# Side-chain changes in a minibinder against a MerR family regulator

The starting design is a 66-residue minibinder that lays two helices against a MerR family transcriptional regulator from Gammaproteobacteria, possibly just one domain of that protein.

Target: MLIGRVAELTGATRKAIRHYESIGLIPEPERSGTYRIYNELDVSVIAMIRQAQVLGFTLKELKEIVSIKIKKKNYQLILLVH

Starting design: HMTLKELKEYRRALKAHLKSPEDIVEVLKDNDSGKAKQAKDFFRGMADLVRGRIEEVKAAEKEAAQ

This is the structural model for those sequences.
Amino acid sequence: MLIGRVAELTGATRKAIRHYESIGLIPEPERSGTYRIYNELDVSVIAMIRQAQVLGFTLKELKEIVSIKIKKKNYQLILLVH
Amino acid sequence: HMTLKELKEYRRALKAHLKSPEDIVEVLKDNDSGKAKQAKDFFRGMADLVRGRIEEVKAAEKEAAQ
Repeated sequence: MLIGRVAELTGATRKAIRHYESIGLIPEPERSGTYRIYNELDVSVIAMIRQAQVLGFTLKELKEIVSIKIKKKNYQLILLVH
Repeated sequence: HMTLKELKEYRRALKAHLKSPEDIVEVLKDNDSGKAKQAKDFFRGMADLVRGRIEEVKAAEKEAAQ
């Protein structure tokens, strides 16, 4: 689905969704040509991020969670290559 | 301001996403398996953050009641 439908389903603005991507809070979506393509999992993640902001969690707090998990995964992948 | 009720409801929603592998991994397993694991890790991290915030709010309410 395209970003406009994602915004309707999540309550996040198109600008906010692009911002989440730009700061690494969500992964880069798949593309069809120049268009971003989102799935139901992307919708779920974006909706929960939006709700966290409504509750008063900062994007900085959320980004810290993602950075910790990504670093652990990359380390594990390096070990598995051998 | 976050209330205890709101935090518990949000945590409940996070746990629902984690309750079954089918909800994240198997239902969306076609071409996004790496994304499914990243999403699951995010939901777990967020649940931990929310749990910590719930404990902070509980402690504050206990002090206010004394």

On the binder's first helix, Y10, L14 and H17 gather around target M48. On the second, F42, F43, M46, L49 and V50 cover a largely hydrophobic surface including target V45, I49, F57 and I65. Binder K35 and R53 form salt bridges with target D42 and E61, respectively. All structures and binding outcomes here come from computation, not measurement.

## 1. Positions 34, 37 and 38

Changing G to D at position 34, K to R at 37 and Q to W at 38 is predicted to boost binding. Binder Q38 only grazes the target, whereas W38 rests its broad ring against target L25, I26, P27 and V45. With neither D34 nor R37 in steady contact, tryptophan is the likeliest contributor, though it is not tested alone. This variant becomes the running best.

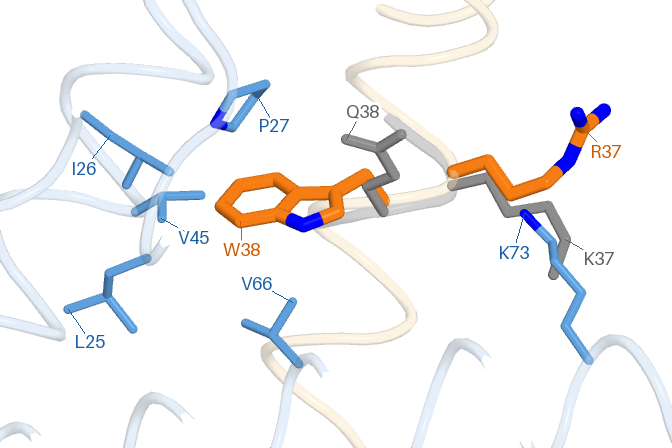
Q to W at 38 and K to R at 37 near target L25, I26, P27 and V45, with old side chains gray, new ones orange and target residues blue. In every panel, a dashed line is a polar contact in that particular model; the text counts only contacts that most of the models share.

## 2. Positions 2, 37 and 46

With M to L at position 2, R to F at 37 and M to R at 46, the variant is a far poorer predicted binder and has no reliable pose. Binder M46 had been nestled against target F57, L62 and I65. Burying a charge there is plausibly costly, though the other changes may contribute.

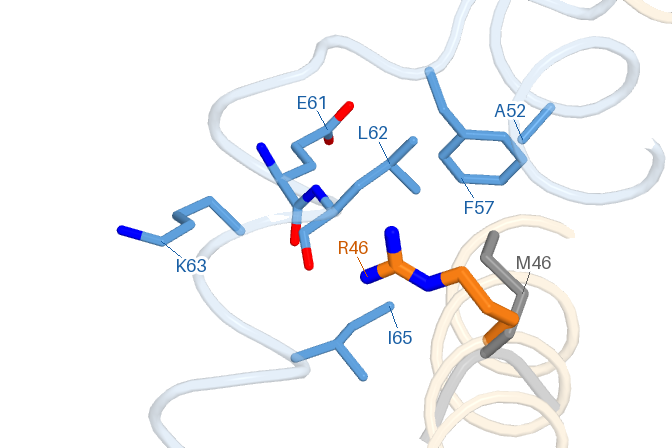
M to R at 46, overlaid on the earlier pose near target F57, L62 and I65.

## 3. Position 35

K to Q at position 35 underperforms in silico. Glutamine touches target L41 and hydrogen-bonds to target D42, but gives up lysine's salt bridge to that aspartate. In this setting, the neutral bond apparently fails to compensate.

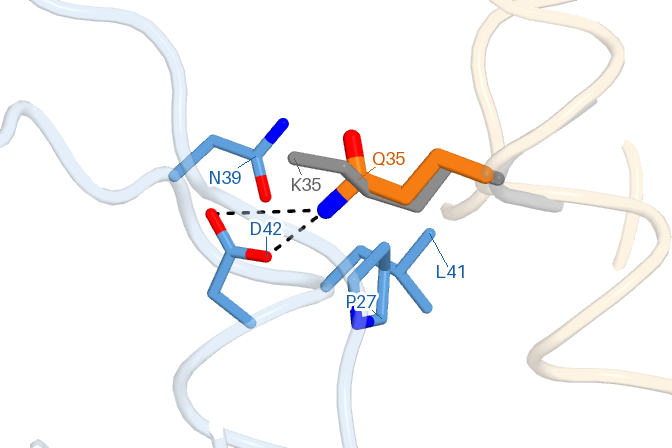
K to Q at 35 beside target L41 and D42.

## 4. Position 35

K to R at position 35 leaves predicted binding about level. Arginine preserves the salt bridge to target D42 and adds one to target E30, perhaps too exposed to water to matter. The running best keeps lysine.

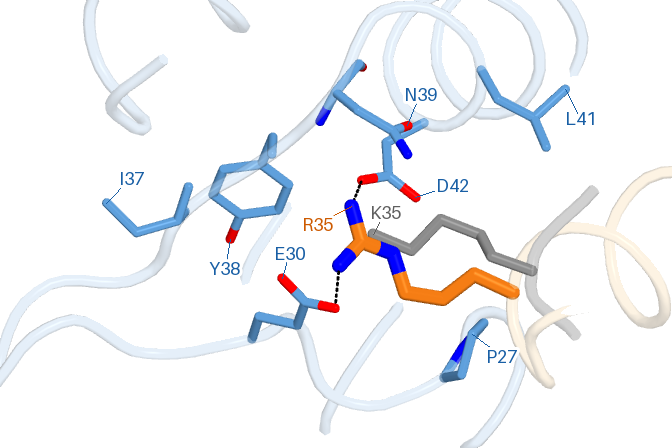
K to R at 35 with target E30 and D42.

## 5. Position 17

H to F at position 17 comes out far ahead in the prediction. Histidine meets only target M48, while phenylalanine also reaches Q51, A52 and L55, suggesting that a nonpolar ring suits this patch. Binder M2 leaves the target, L14 gains target F57, and Y10 hydrogen-bonds to the backbone of target L55. This is the new running best.

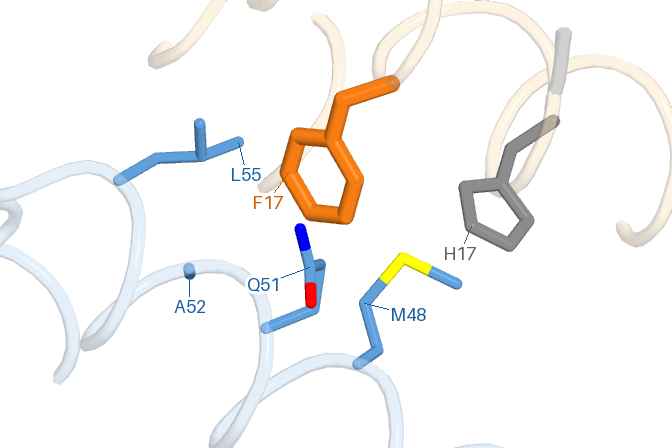
H to F at 17 near target M48, Q51, A52 and L55, with the old binder overlaid on the new pose.

## 6. Positions 13, 39 and 61

Together, A to D at position 13, A to T at 39 and E to M at 61 have a neutral predicted effect. Binder T39 settles against target V45, but position 13 still only skims target L55, and binder position 61 has no lasting contact. These changes are not kept.

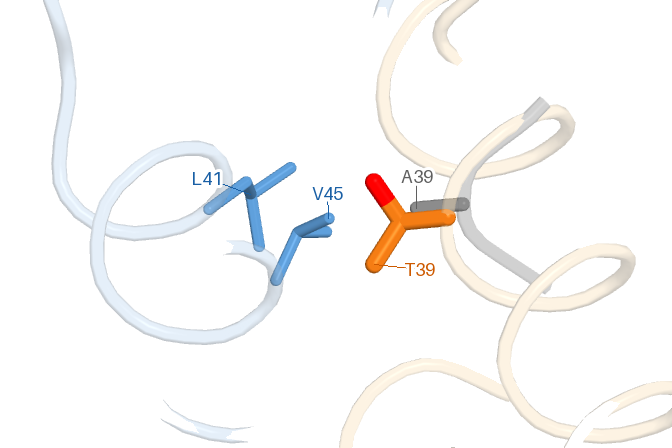
A to T at 39 beside target L41 and V45.

## 7. Positions 17, 38 and 45

F to H at position 17, W to Q at 38 and G to N at 45 are predicted to diminish binding sharply. The pose shifts: binder H17 lacks phenylalanine's reach to target Q51, A52 and L55, and Q38 gives up tryptophan's hold on target I26, P27 and V45. A new hydrogen bond from binder N45 to the backbone of target I65 seems insufficient to offset this.

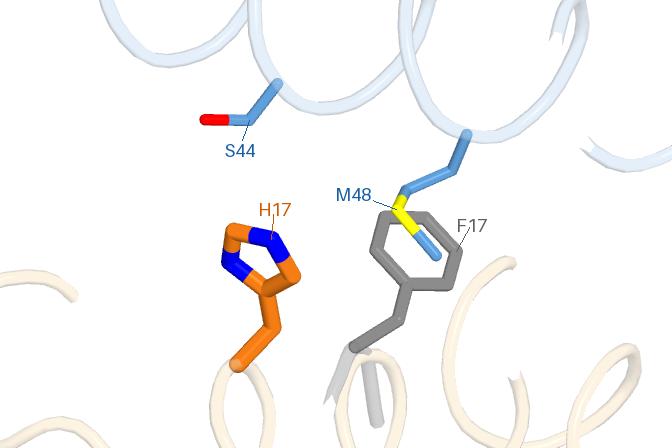
F to H at 17 near target S44 and M48, with the old binder overlaid on the new pose.

## 8. Position 42

For F to V at position 42, the predicted effect is negative. Phenylalanine spans target V45, I49 and I65, while valine reaches only target V66. Both are hydrophobic, so size and shape probably matter here.

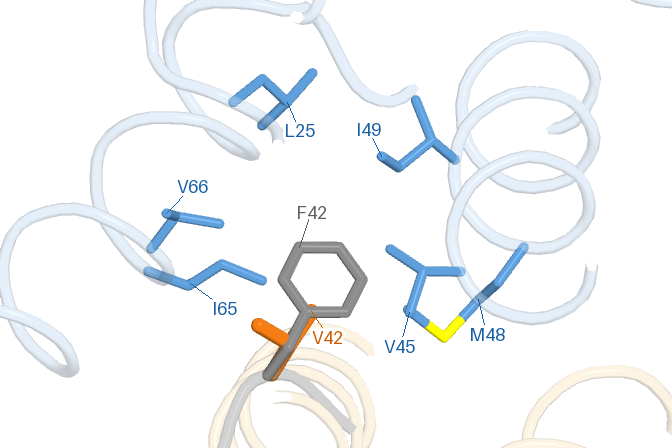
F to V at 42 among target V45, I49, I65 and V66.

## 9. Positions 21, 35 and 41

The variant with P to V at position 21, K to Q at 35 and D to N at 41 outperforms in silico. Binder Q35 trades the salt bridge for hydrogen bonds to target N39 and D42 and lies against target L41 and Y75. Binder V21 and N41 merely brush the target, though replacing proline may steady the first helix. Since Q35 alone underperformed in an earlier design, the gain seems to depend on its companions or context. All three changes enter the running best.

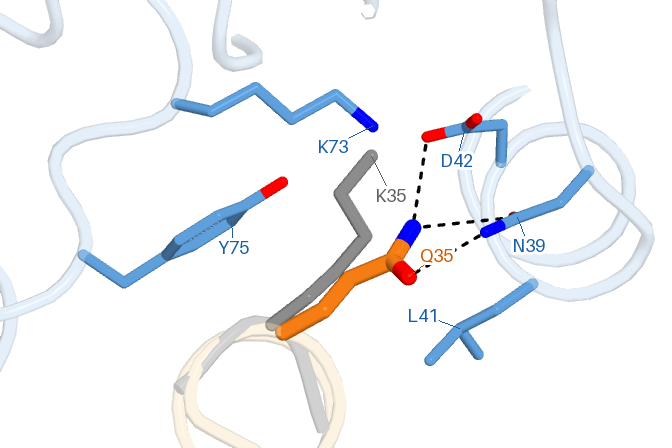
K to Q at 35 near target N39, L41, D42 and Y75, with the old binder overlaid on the new pose.

## 10. Position 53

R to K at position 53 makes little predicted difference. Lysine still leans on target F57 but loses the salt bridge to target E61, suggesting that the bridge contributes little. Arginine stays.

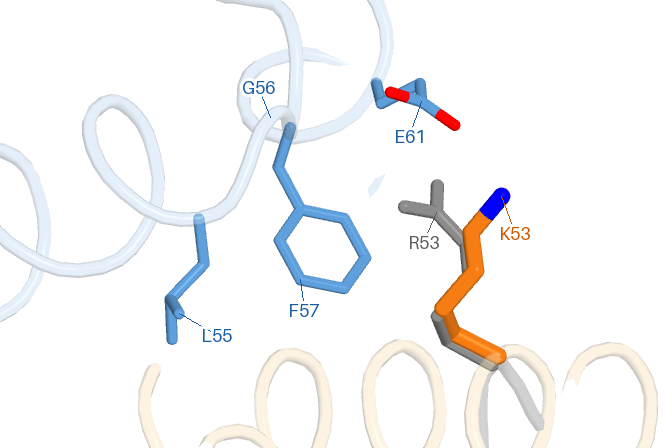
R to K at 53 beside target F57 and E61.

## 11. Positions 14, 34 and 49

L to M at position 14, D to E at 34 and L to P at 49 come out far behind in the prediction. Binder M14 retains target L55 and F57, but E34 loses target Y75, and P49 exchanges target F57 and E61 for I65. Proline is the main suspect, since it cannot donate the backbone hydrogen bond a helix needs.

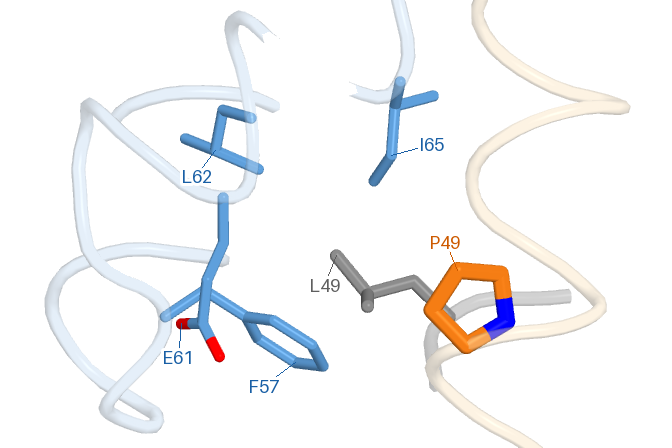
L to P at 49 near target F57, E61 and I65.

## 12. Positions 13, 14 and 53

A to F at position 13, L to W at 14 and R to W at 53 give a much poorer predicted binder. No dependable pose emerges, so contacts cannot explain the result. The original residues sit by target L55 and F57, where these large rings may not fit together.

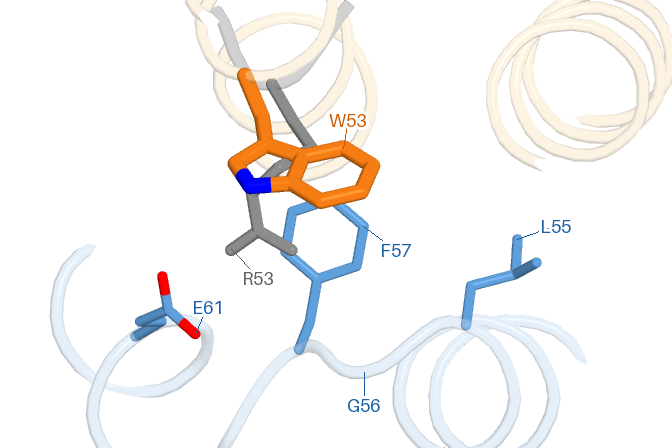
R to W at 53, overlaid on the earlier pose near target L55, F57 and E61.

## 13. Positions 14, 17 and 53

With L to A at position 14, F to L at 17 and R to N at 53, the predicted effect is strongly negative. Binder A14 loses target F57 and scarcely reaches L55, while L17 loses target M48. Binder N53 keeps target F57 without the salt bridge. Thinner hydrophobic coverage from the first helix is a likely cause.

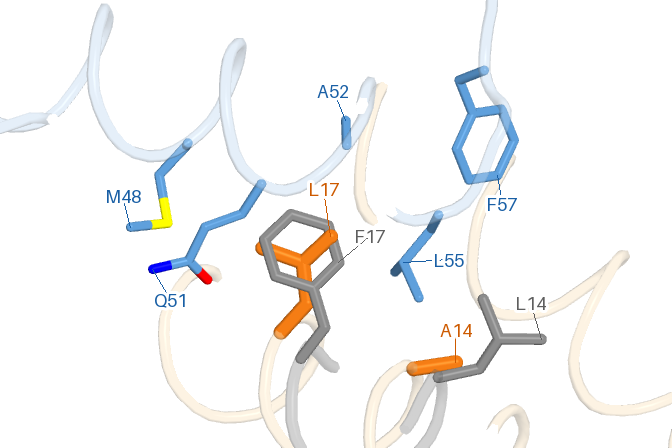
F to L at 17 and L to A at 14 near target M48, L55 and F57.

## 14. Positions 24, 34 and 43

I to V at position 24, D to R at 34 and F to M at 43 perform about evenly with the running best in silico. Flexible, nonpolar M43 covers target V45 and M48 as phenylalanine does. Binder V24 loses a faint contact and R34 loses target Y75, at no evident net cost. The variant is set aside.

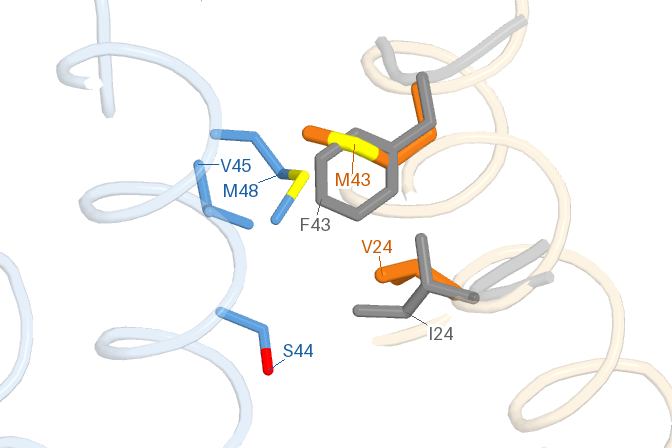
F to M at 43 and I to V at 24 near target S44, V45 and M48.

## 15. Positions 43, 45 and 53

Predicted binding holds roughly steady with F to M at position 43, G to A at 45 and R to N at 53. Binder M43 adds target S44, A45 meets target I65, and N53 keeps target F57 without the salt bridge. This tolerance of N53 points toward positions 14 and 17 as the trouble in variant 13. The running best is unchanged.

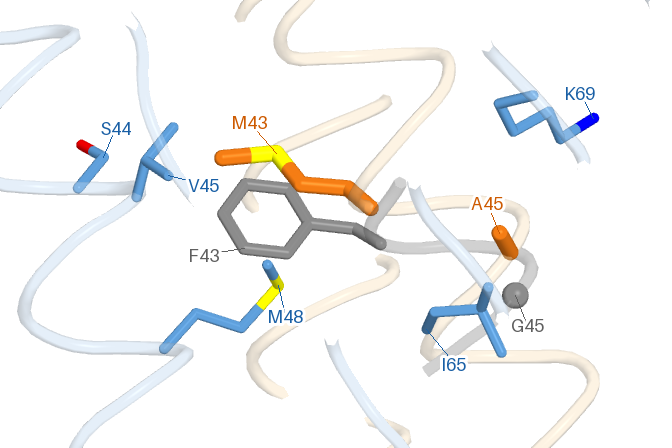
F to M at 43 and G to A at 45 near target S44, V45, M48 and I65.

## 16. Positions 14, 28 and 42

L to K at position 14, L to V at 28 and F to L at 42 underperform badly in silico. Binder K14 swaps nonpolar contact with target L55 and F57 for a hydrogen bond to the L55 backbone. Binder V28 hardly reaches target L41, and L42 loses target L25, V45 and I65. Each change removes hydrophobic contact, so the cost may be shared.

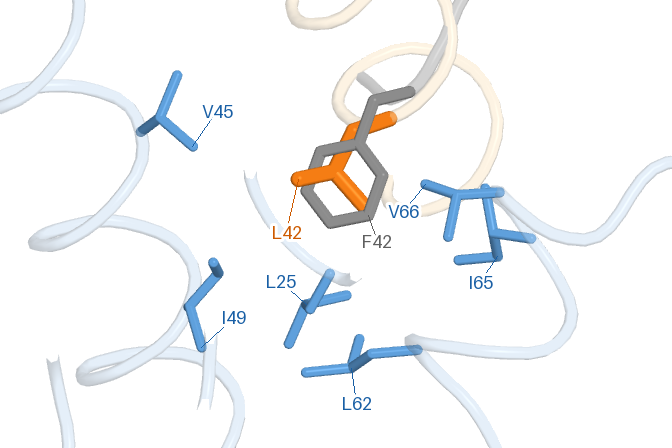
F to L at 42 among target L25, V45, I49, I65 and V66.

## 17. Position 46

M to L at position 46 has essentially no predicted effect. Contact moves from target M48 and I49 to I65, suggesting that either nonpolar side chain serves. Methionine is retained.

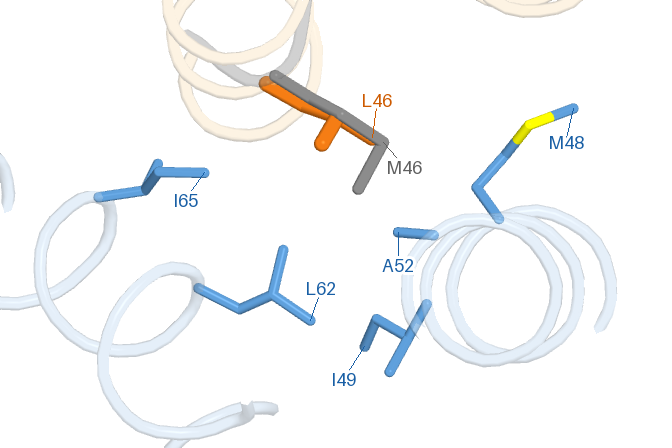
M to L at 46 near target M48, I49 and I65.

## What the predictions favor

The best design overall is variant 9, which includes the changes from variants 1 and 5. It is a far better predicted binder than the start, with a confidently modelled interface.

Final design: HMTLKELKEYRRALKAFLKSVEDIVEVLKDNDSDQARWAKNFFRGMADLVRGRIEEVKAAEKEAAQ

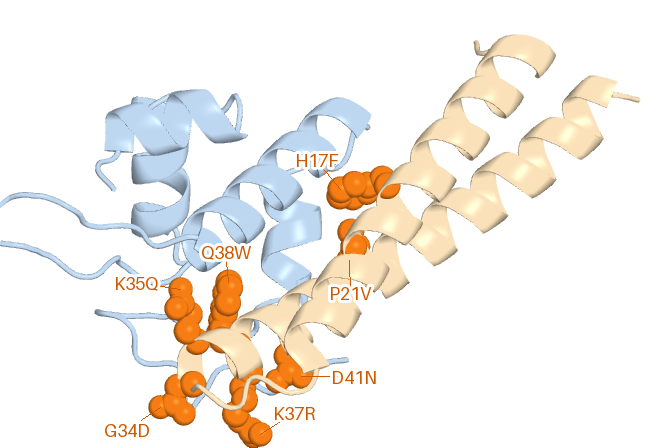
The final complex, with the target pale blue, the binder pale orange and side chains that differ from the start as orange spheres.

The predictions favor broad hydrophobic coverage, with aromatic rings at key binder positions. F17 against target M48, A52 and L55, and F42 against target V45, I49 and I65, both have support from single changes. W38 over target I26 and P27 is supported only in combination. Around target F57, the favored design keeps leucine at binder positions 14 and 49, with Y10 hydrogen-bonding to the backbone of target L55.

Binder position 43 accepts phenylalanine or methionine, and 46 accepts methionine or leucine. Position 35 suits a polar partner for target D42, with the choice depending on context, while the salt bridge from 53 appears dispensable.

The predictions discourage shrinking binder positions 17 and 42. Less certainly, because these changes come in groups, they also discourage charge at 14 or 46, proline at 49, and crowding large rings around target L55 and F57.